# Antibody mutations against a MADS-box domain-containing protein

The target is a MADS-box domain-containing protein from Mesangiospermae.

Target sequence (residues cited without a prefix): MAGKRERIAIRRIDNLAARQVTFSKRRRGLFKKAEELSILCDAEVGLVVFSATGKLFNFASSRT

Starting Fv (heavy chain H: and light chain L:, each numbered sequentially): VH: EVQLQQSGAELVRAGSSVKMSCKASGYVSTIAVTNWVKQRPGQGLEWIGYINSYDGTTKYNEKFKGKTTLTVDKSSSTAYMQLRSLTSEDSAVYFCARQEVVHLTNGLDYWGQGTTLTVSS VL: DIQMTQTTSSLSASLGDRVTISCRASQDIYKMLNWYQQKPDGTVSLLIYYSYSLYSGVPSRFSGSGSGTDYSLTISNLEQEDIATYFCQQTDSETDTFGGGTKLEIK

Structure prediction before any mutation:
Amino acid sequence: MAGKRERIAIRRIDNLAARQVTFSKRRRGLFKKAEELSILCDAEVGLVVFSATGKLFNFASSRT
Amino acid sequence: EVQLQQSGAELVRAGSSVKMSCKASGYVSTIAVTNWVKQRPGQGLEWIGYINSYDGTTKYNEKFKGKTTLTVDKSSSTAYMQLRSLTSEDSAVYFCARQEVVHLTNGLDYWGQGTTLTVSS
Amino acid sequence: DIQMTQTTSSLSASLGDRVTISCRASQDIYKMLNWYQQKPDGTVSLLIYYSYSLYSGVPSRFSGSGSGTDYSLTISNLEQEDIATYFCQQTDSETDTFGGGTKLEIK
């Protein structure tokens, strides 16, 4: 789904700071899409994302 | 349902160390993140750090680096926080709080009752 | 670090009132905002997550809203048991931060 605008190889980002910035941007976009899917399509959505530092990011629509 | 039972109140002298515990019971999943929070008397909540129970990965508030060590014992479902080089500024209530994967919240689903630490000179 | 500001540190209201508690972030936190209640006995519990989602078992008179940098907790039909201090928390960054808290008292 994501990345269809660009023809880039998906590989690990080596620079730690750049990796963290990309993670934040991609995670925010993922959560926004999940929220939109829930609202627009009346879908039940649950997401679990662990960052490389072990932080747990969740999204759930099942109780809204 | 998970309950968090924290170790009892501590009265310790300045310069010493203390290690407090946070035992999870009930239907405890193996994947959770335990956070630690400080509250000085009459004040707000201050995030200390977390430890991921799955892989032991930790993150600390910069203010608490060097002061604090977080560990877990997976076999007993117990998280530990050690505070070292204690001063009167460390006198506070310390909470553990657990974010459970299965609840799918971004919040701290379960809170312990708090451990009161009093540091005397 | 992302700073979380609760401008009102103390608030007095009457039973049955509608109260709104505000929380502002120093930058966009993309609705990654939770609300907690701390009762006078020290007990802390989660009320709201993801800006507006009601945690299981929390009375429906509690609601949350907001996006970007500005967020609110609303308590409709205030009850005696709602005497507490209310904290916001952002979880957008790798480090969490709490607001300073808003103590709610009944007149």
């Amino acid at each position: 789904m994501a990345g269809k605008r660009e023809r880039i190889a998906i590989r690990r980002i080596d620079n730690l700071a750049a990796r963290q910035v990309t993670f934040s941007k991609r995670r925010r976009g993922l959560f926004k899409k999940a929220e939109e899917l829930s609202i627009l399509c009346d879908a039940e959505v649950g997401l679990v994302v662990f960052s490389a530092t072990g932080k747990l990011f969740n999204f759930a629509s099942s109780r809204t | 349902e998970v309950q968090l039972q924290q170790s009892g109140a501590e009265l310790v002298r300045a310069g010493s160390s203390v290690k407090m515990s946070c035992k999870a019971s009930g239907y405890v999943s193996t994947i959770a993140v335990t956070n630690w929070v400080k509250q000085r008397p009459g004040q707000g909540l201050e995030w200390i750090g977390y430890i991921n129970s799955y892989d032991g990965t930790t993150k600390y508030n910069e203010k608490f680096k060097g002061k604090t060590t977080l560990t877990v014992d997976k076999s007993s479902s117990t998280a530990y926080m050690q505070l070292r080089s204690l001063t009167s500024e460390d006198s506070a209530v310390y909470f553990c709080a657990r974010q459970e994967v299965v609840h799918l919240t971004n919040g701290l689903d379960y809170w312990g009752q708090g451990t009161t630490l009093t540091v005397s000179s | 670090d992302i700073q979380m500001t609760q401008t009102t540190s103390s608030l007095s209201a009457s039973l049955g009132d509608r109260v709104t508690i505000s929380c502002r972030a120093s930058q966009d936190i993309y609705k990654m905002l939770n609300w907690y209640q701390q009762k006078p006995d020290g007990t802390v519990s989660l009320l709201i997550y993801y800006s507006y989602s009601l945690y299981s078992g929390v009375p429906s008179r509690f609601s949350g809203s907001g996006s970007g940098t500005d967020y609110s907790l609303t308590i409709s039909n205030l009850e005696q048991e709602d005497i507490a201090t209310y904290f916001c928390q952002q979880t957008d960054s790798e480090t969490d931060t709490f607001g300073g808290g808003t103590k709610l008292e009944i007149k």

All structures and changes in binding described here are computed predictions, not measurements.

## H:Y50S/L:Y30R

Q: H:Tyr50 in CDR-H2 lies along Gly54 and Lys55, hydrogen-bonding to Thr53 and the Lys55 backbone. L:Tyr30 in CDR-L1 rests against Arg28. What is your verdict on H:Y50S/L:Y30R?

A: Very unfavourable; predicted binding falls sharply. The candidate has no reliable placement on the target. Serine is probably too short to replace the tyrosine's bonds, and arginine may repel Arg28.

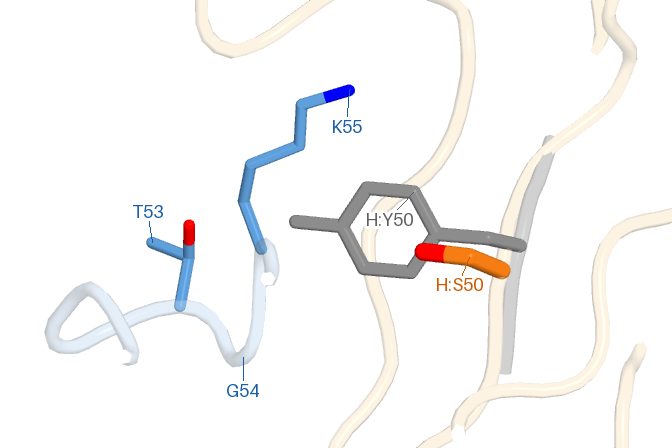
H:Y50S beside target Thr53, Gly54 and Lys55, with the old side chain gray, the new one orange and target residues blue. Each close-up shows one of several predicted models, with close polar atoms joined by dashes; the discussion ignores those that don't recur across predictions.

## H:T105D/L:S56N

Q: H:Thr105 in CDR-H3 grazes Asn58, while L:Ser56 in CDR-L2 has no lasting contact. Is H:T105D/L:S56N a help, a hindrance or neither?

A: Neither, as modelled, so the parent stays. H:Asp105 bonds to Asn58 through its backbone, but H:Leu104 leaves Ala60, perhaps cancelling the gain. L:Asn56 remains out of contact.

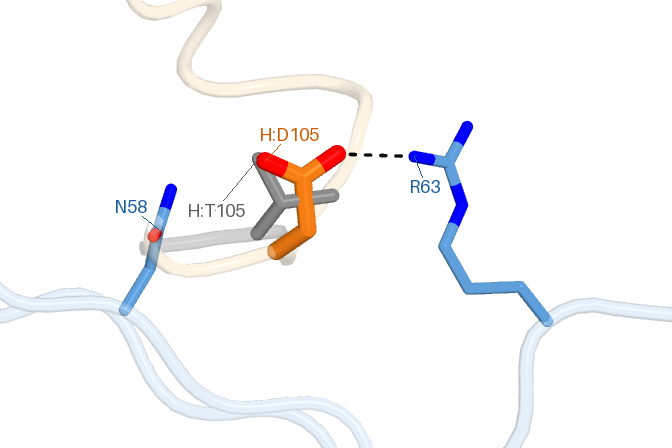
H:T105D with target Asn58 and Arg63.

## H:E100D/H:L104F

Q: In CDR-H3, H:Glu100 brushes Leu56 and H:Leu104 leans on Ala60. True or false: H:E100D/H:L104F changes binding very little.

A: True, by prediction, and neither mutation is kept. H:Phe104 spreads across Gly46, Val48 and Ala60, while H:Asp100 skims Leu56 and Asn58. The wider coverage brings no evident benefit.

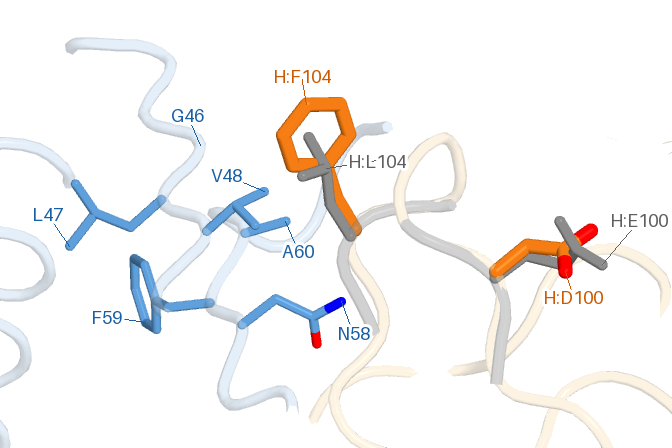
H:E100D/H:L104F with target Gly46 to Val48 and Asn58 to Ala60.

## H:T57I/L:S93A

Q: H:Thr57 in CDR-H2 sits against Thr53 and Gly54, and L:Ser93 in CDR-L3 bonds to Lys55 through its backbone. Would H:T57I/L:S93A improve the binder?

A: Probably not; predicted binding looks unchanged, and the parent stands. L:Ala93 keeps the bond, which needs no hydroxyl. H:Ile57 only grazes Thr53, and H:Tyr50 loses a bond there, but new backbone bonds from H:Thr105 to Asn58 and L:Thr91 to Lys55 may compensate.

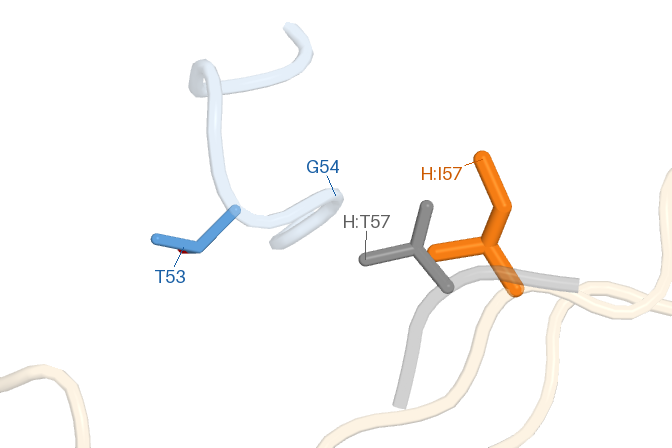
H:T57I with target Thr53 and Gly54.

## H:V33I/L:Y50L/L:Y52K

Q: H:Val33 in CDR-H1 contacts Leu56. In CDR-L2, L:Tyr50 lies against Glu35 and Phe59, and L:Tyr52 hydrogen-bonds to Glu35. How would you judge H:V33I/L:Y50L/L:Y52K?

A: Unfavourable; predicted binding goes down, and no dependable pose emerges. Lysine could in principle pair with Glu35, but removing both rings may cost more than that offers. The three effects cannot be separated.

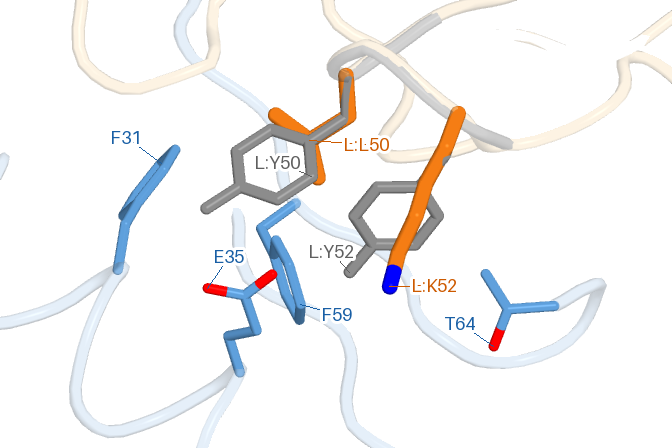
L:Y50L/L:Y52K overlaid on the parent's pose, with target Phe31, Glu35, Phe59 and Thr64.

## H:T57H/L:Y50I

Q: H:Thr57 meets the turn at Thr53 and Gly54, while L:Tyr50 spans helical Glu35 and strand residue Phe59. Does H:T57H/L:Y50I help, hinder or do neither?

A: It hinders predicted binding, again leaving the pose uncertain. Both candidates with an aliphatic residue at L:50 fare worse, suggesting that tyrosine's flat ring and hydroxyl matter, although H:His57 may share the blame.

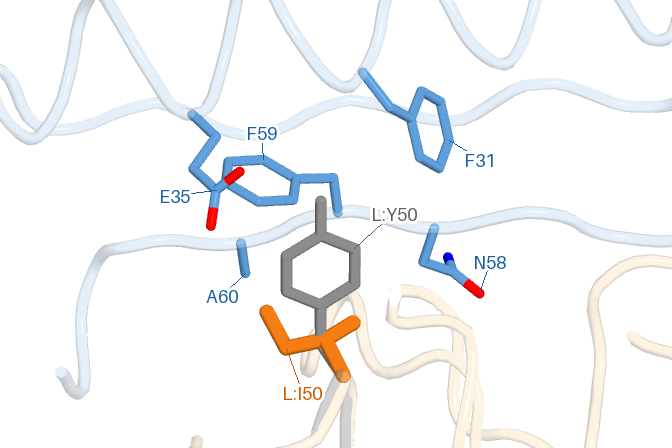
L:Y50I overlaid on the parent's pose, with target Phe31, Glu35 and Asn58 to Ala60.

## H:I31Y/H:L104I/H:D109Y

Q: H:Ile31 in CDR-H1 touches Phe50. In CDR-H3, H:Leu104 touches Ala60 and H:Asp109 has no steady partner. True or false: H:I31Y/H:L104I/H:D109Y hardly alters binding.

A: False; predicted binding improves, and this candidate becomes the parent. H:Tyr31, H:Ile104 and H:Tyr109 only brush Phe50, Gly46 and Asn58, respectively. L:Tyr52 settles against Glu35, while H:Gln99 loses its bond to the Leu56 backbone and L:Glu94 its bond to Ser51. These contacts do not explain the gain.

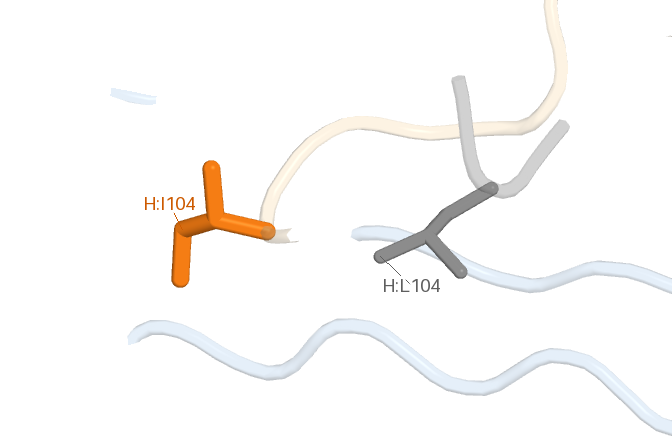
H:L104I, with the earlier binder overlaid on the new pose and no target residue close enough to draw.

## H:V33A/L:Y52S

Q: H:Val33 rests on Leu56, and L:Tyr52 both lies against Glu35 and hydrogen-bonds to it. Would H:V33A/L:Y52S make a better binder?

A: Probably not; it looks worse in the prediction. H:Ala33 scarcely reaches Leu56, L:Ser52 loses steady contact, and neighbouring L:Tyr50 loses a hydrogen bond to Glu35. Shortening both side chains probably loosens two separate patches.

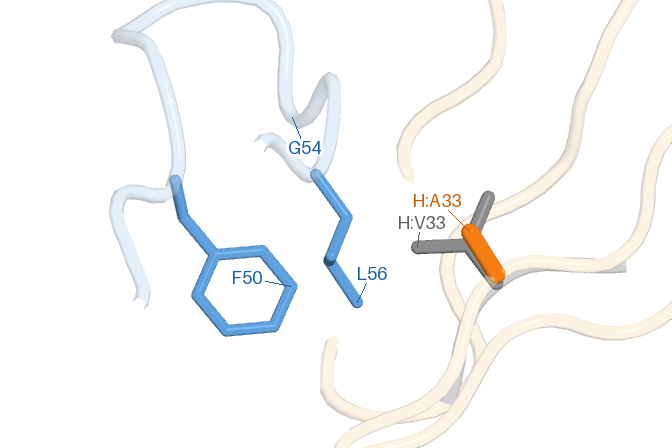
H:V33A with target Phe50, Gly54 and Leu56.

## H:T57L/H:L108G

Q: H:Thr57 now contacts just Thr53, and H:Leu108 in CDR-H3 has no stable target contact. What verdict would you give H:T57L/H:L108G?

A: Favourable; predicted binding rises, and both mutations carry forward. H:Leu57 covers Thr53 and Gly54, perhaps because leucine, branching farther from the backbone, fits this turn better than threonine or isoleucine. H:Gly108 makes no contact but could contribute by letting its loop relax.

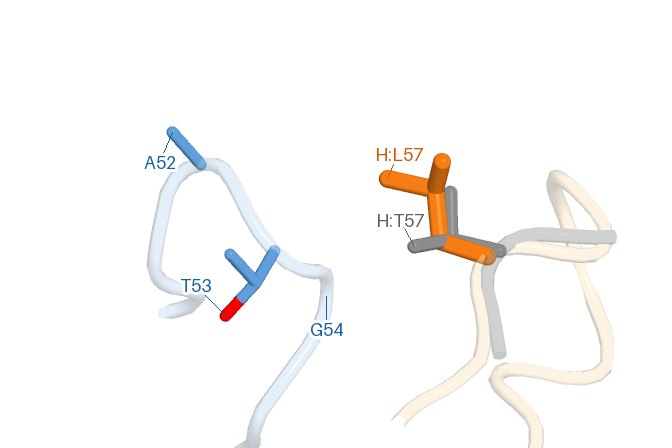
H:T57L with target Ala52, Thr53 and Gly54.

## H:V101L/H:T105I/L:Y30K

Q: H:Val101 in CDR-H3 nestles among Val48, Phe50 and Leu56. H:Thr105 skims Ala60, and L:Tyr30 lies against Arg28. Is H:V101L/H:T105I/L:Y30K a help, a hindrance or neither?

A: A major hindrance to predicted binding. H:Leu101 keeps Val48 and Phe50, but both it and H:Val33 lose Leu56. H:Ile105 grazes Gly46 and Ala60, and L:Lys30 still meets Arg28. A disturbed hydrophobic patch or the loss of the L:30 ring could be responsible.

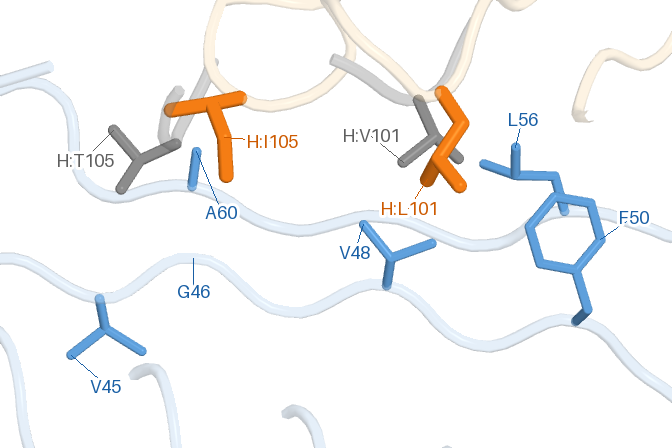
H:V101L/H:T105I with target Val45, Gly46, Val48, Phe50, Leu56 and Ala60.

## H:E100K/L:Y30V

Q: H:Glu100 now has no steady contact, while L:Tyr30 flanks Arg28. True or false: H:E100K/L:Y30V makes little difference to binding.

A: False; predicted binding deteriorates greatly. H:Lys100 finds no partner, and L:Val30 still touches Arg28. H:Val33 shifts from Leu56 to Gly54, and H:Tyr50 loses Gly54 and its bond to the Thr53 backbone. Valine is uncharged, so repulsion at L:30 cannot be the whole story, though the charge reversal at H:100 may also hurt.

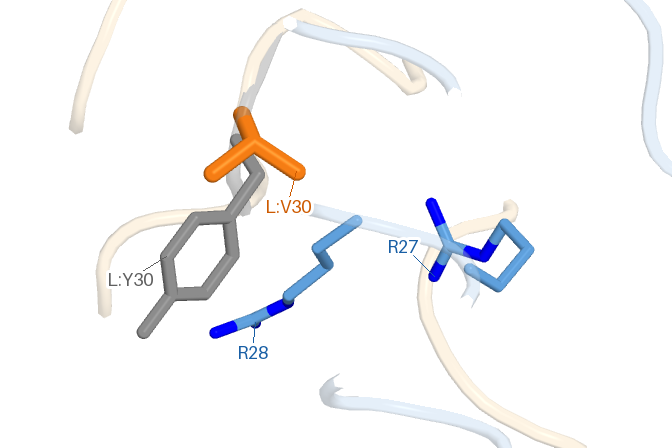
L:Y30V with target Arg27 and Arg28.

## L:Y30D/L:S53A

Q: L:Tyr30 sits against Arg28, and L:Ser53 in CDR-L2 lightly touches Ala60 and Ser62. Would L:Y30D/L:S53A improve the binder?

A: Probably not; predicted binding is far worse. L:Asp30 touches Arg28 without forming a salt bridge, L:Ala53 loses contact, and L:Tyr50 loses its bond to Glu35. Basic, aliphatic and acidic replacements at L:30 all accompany large drops, though never tested alone. Arg28 seems to prefer an aromatic face, which can attract its positive charge.

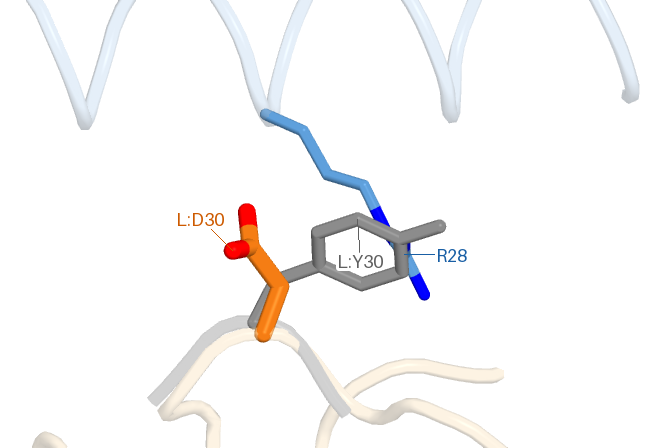
L:Y30D with target Arg28.

## H:G107V/L:Y55Q

Q: H:Gly107 in CDR-H3 just reaches Asn58, and L:Tyr55 in CDR-L2 makes no lasting contact. How do you rate H:G107V/L:Y55Q?

A: Favourable; modelled binding goes up, making this the new parent. H:Val107 presses against Leu56 and Asn58, although H:Val33 leaves Leu56 and L:Tyr49 loses a bond to the Ala60 backbone. Valine plausibly fills space that glycine leaves empty. L:Gln55 stays out of contact, but an indirect contribution remains possible.

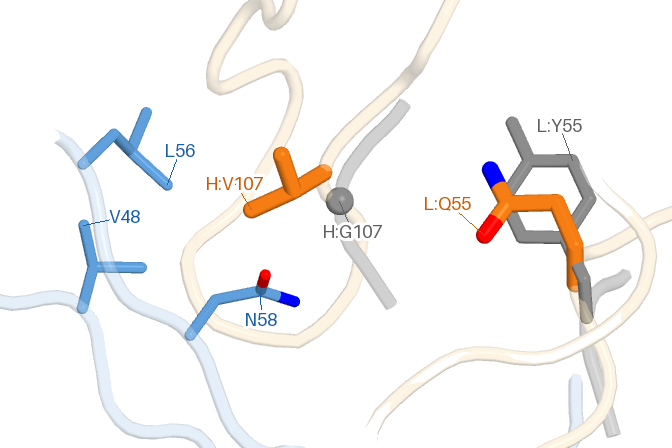
H:G107V/L:Y55Q with target Val48, Leu56 and Asn58.

## H:A32S/H:Q99N

Q: H:Ala32 in CDR-H1 has no steady contact, and H:Gln99 in CDR-H3 leans on Leu56. Does H:A32S/H:Q99N help, hinder or do neither?

A: Neither, really; predicted binding is level and the parent remains. H:Ser32 finds no partner, while the shorter amide of H:Asn99 apparently suffices to reach Leu56. H:Val101 loses Phe50 and L:Glu94 eases away from Thr53 at no clear cost.

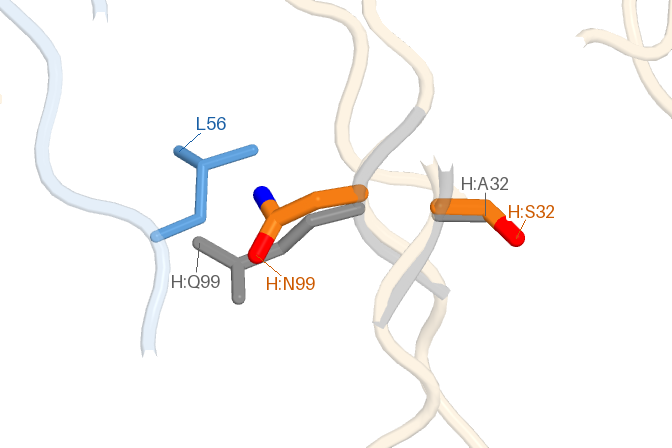
H:A32S/H:Q99N with target Leu56.

## H:A32S/L:Y52N

Q: H:Ala32 stays off the target, whereas L:Tyr52 lies against Glu35 and bonds to it. True or false: H:A32S/L:Y52N changes binding very little.

A: True, as computed, so nothing carries forward. H:Ser32 again makes no contact, L:Asn52 merely brushes Glu35, and L:Met32 leaves Phe31. L:Tyr52 looks dispensable here, perhaps because L:Lys31 and L:Tyr50 also engage Glu35. The earlier drops involving L:52 may therefore owe more to the accompanying mutations.

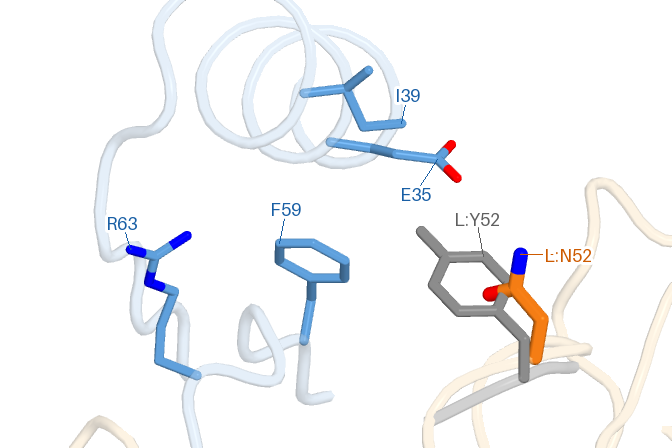
L:Y52N with target Glu35, Ile39, Phe59 and Arg63.

## L:Y50H/L:D96Y

Q: L:Tyr50 hydrogen-bonds to Glu35 and lies against both it and Phe59. L:Asp96 in CDR-L3 forms a salt bridge with Lys55. Would L:Y50H/L:D96Y make the binder better?

A: Probably not; it looks much worse in the model. L:His50 keeps Phe59 but loses Glu35, and L:Tyr96 touches Lys55 without the charge pairing. Two charged target residues each lose a polar partner, which likely explains the drop.

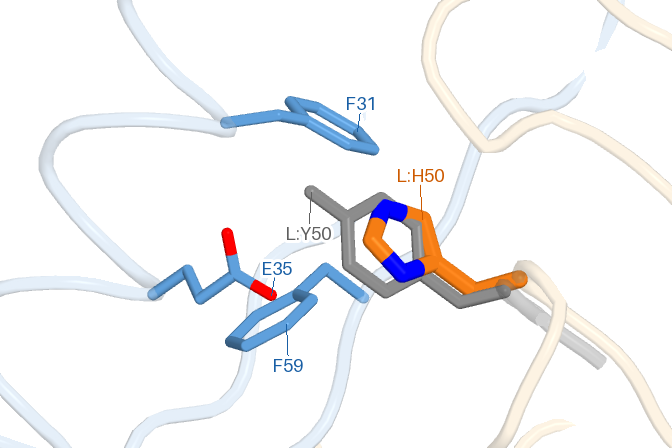
L:Y50H with target Phe31, Glu35 and Phe59.

## L:Y52F/L:E94L

Q: L:Tyr52 contacts and hydrogen-bonds to Glu35, and L:Glu94 in CDR-L3 does the same with Gln20 and Thr53. What is your verdict on L:Y52F/L:E94L?

A: Neutral; predicted binding is flat, and the parent is retained. L:Phe52 still rests on Glu35, L:Leu94 skims Gln20, Ser51, Thr53 and Lys55, and L:Met32 leaves Phe31. The lost hydrogen bonds may be worth little more than the bonds these groups can make with water.

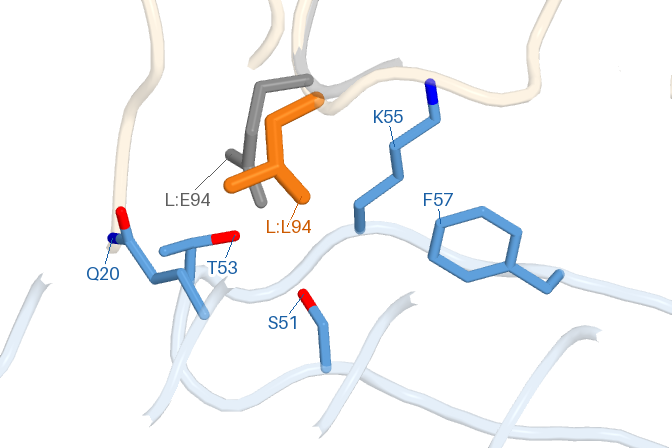
L:E94L with target Gln20, Ser51, Thr53, Lys55 and Phe57.

## The resulting design

The best design carries H:I31Y/H:T57L/H:L104I/H:G107V/H:L108G/H:D109Y/L:Y55Q. It has a confidently modelled interface and is predicted to bind far better than the starting antibody.

Its sequence: VH: EVQLQQSGAELVRAGSSVKMSCKASGYVSTYAVTNWVKQRPGQGLEWIGYINSYDGLTKYNEKFKGKTTLTVDKSSSTAYMQLRSLTSEDSAVYFCARQEVVHITNVGYYWGQGTTLTVSS VL: DIQMTQTTSSLSASLGDRVTISCRASQDIYKMLNWYQQKPDGTVSLLIYYSYSLQSGVPSRFSGSGSGTDYSLTISNLEQEDIATYFCQQTDSETDTFGGGTKLEIK

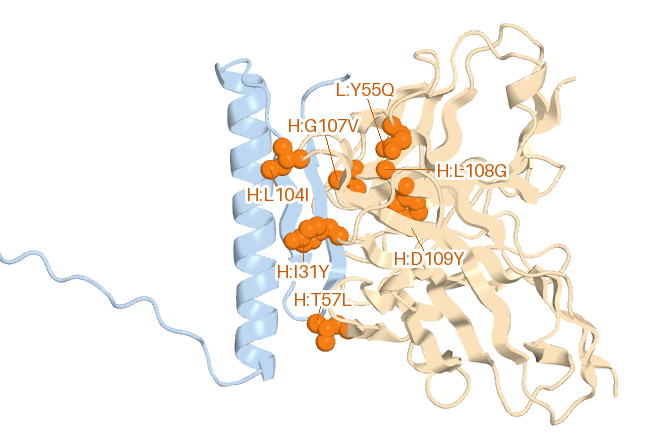
The final complex, with the target pale blue, the binder pale orange and side chains that differ from the start as orange spheres.

## What this target wants from a binder

On the target's strands, the predictions favour hydrophobic cover: H:Tyr31, H:Val33 and H:Val101 around Phe50, H:Val101 also on Val48, and H:Val107 over Leu56 and Asn58. The turn at Thr53 and Gly54 suits H:Leu57 alongside hydrogen bonds from H:Tyr50 and H:Asn52, while Lys55 pairs with an acid at L:96.

On the helix, they favour an aromatic residue at L:30 against Arg28, with L:Asp92 forming salt bridges to Arg27 and Arg28. Glu35 takes a positive partner in L:Lys31 and a hydrogen bond from L:Tyr50, whose ring also reaches Phe59.

H:32, H:99, H:104, L:52 and L:94 appear to tolerate some change. The predictions argue against replacing H:Tyr50, L:Tyr30, L:Tyr50 or L:Asp96, or resizing H:Val33 or H:Val101. Because every candidate combines mutations, these preferences are inferences, best supported at L:30 and L:50, where several different replacements point the same way.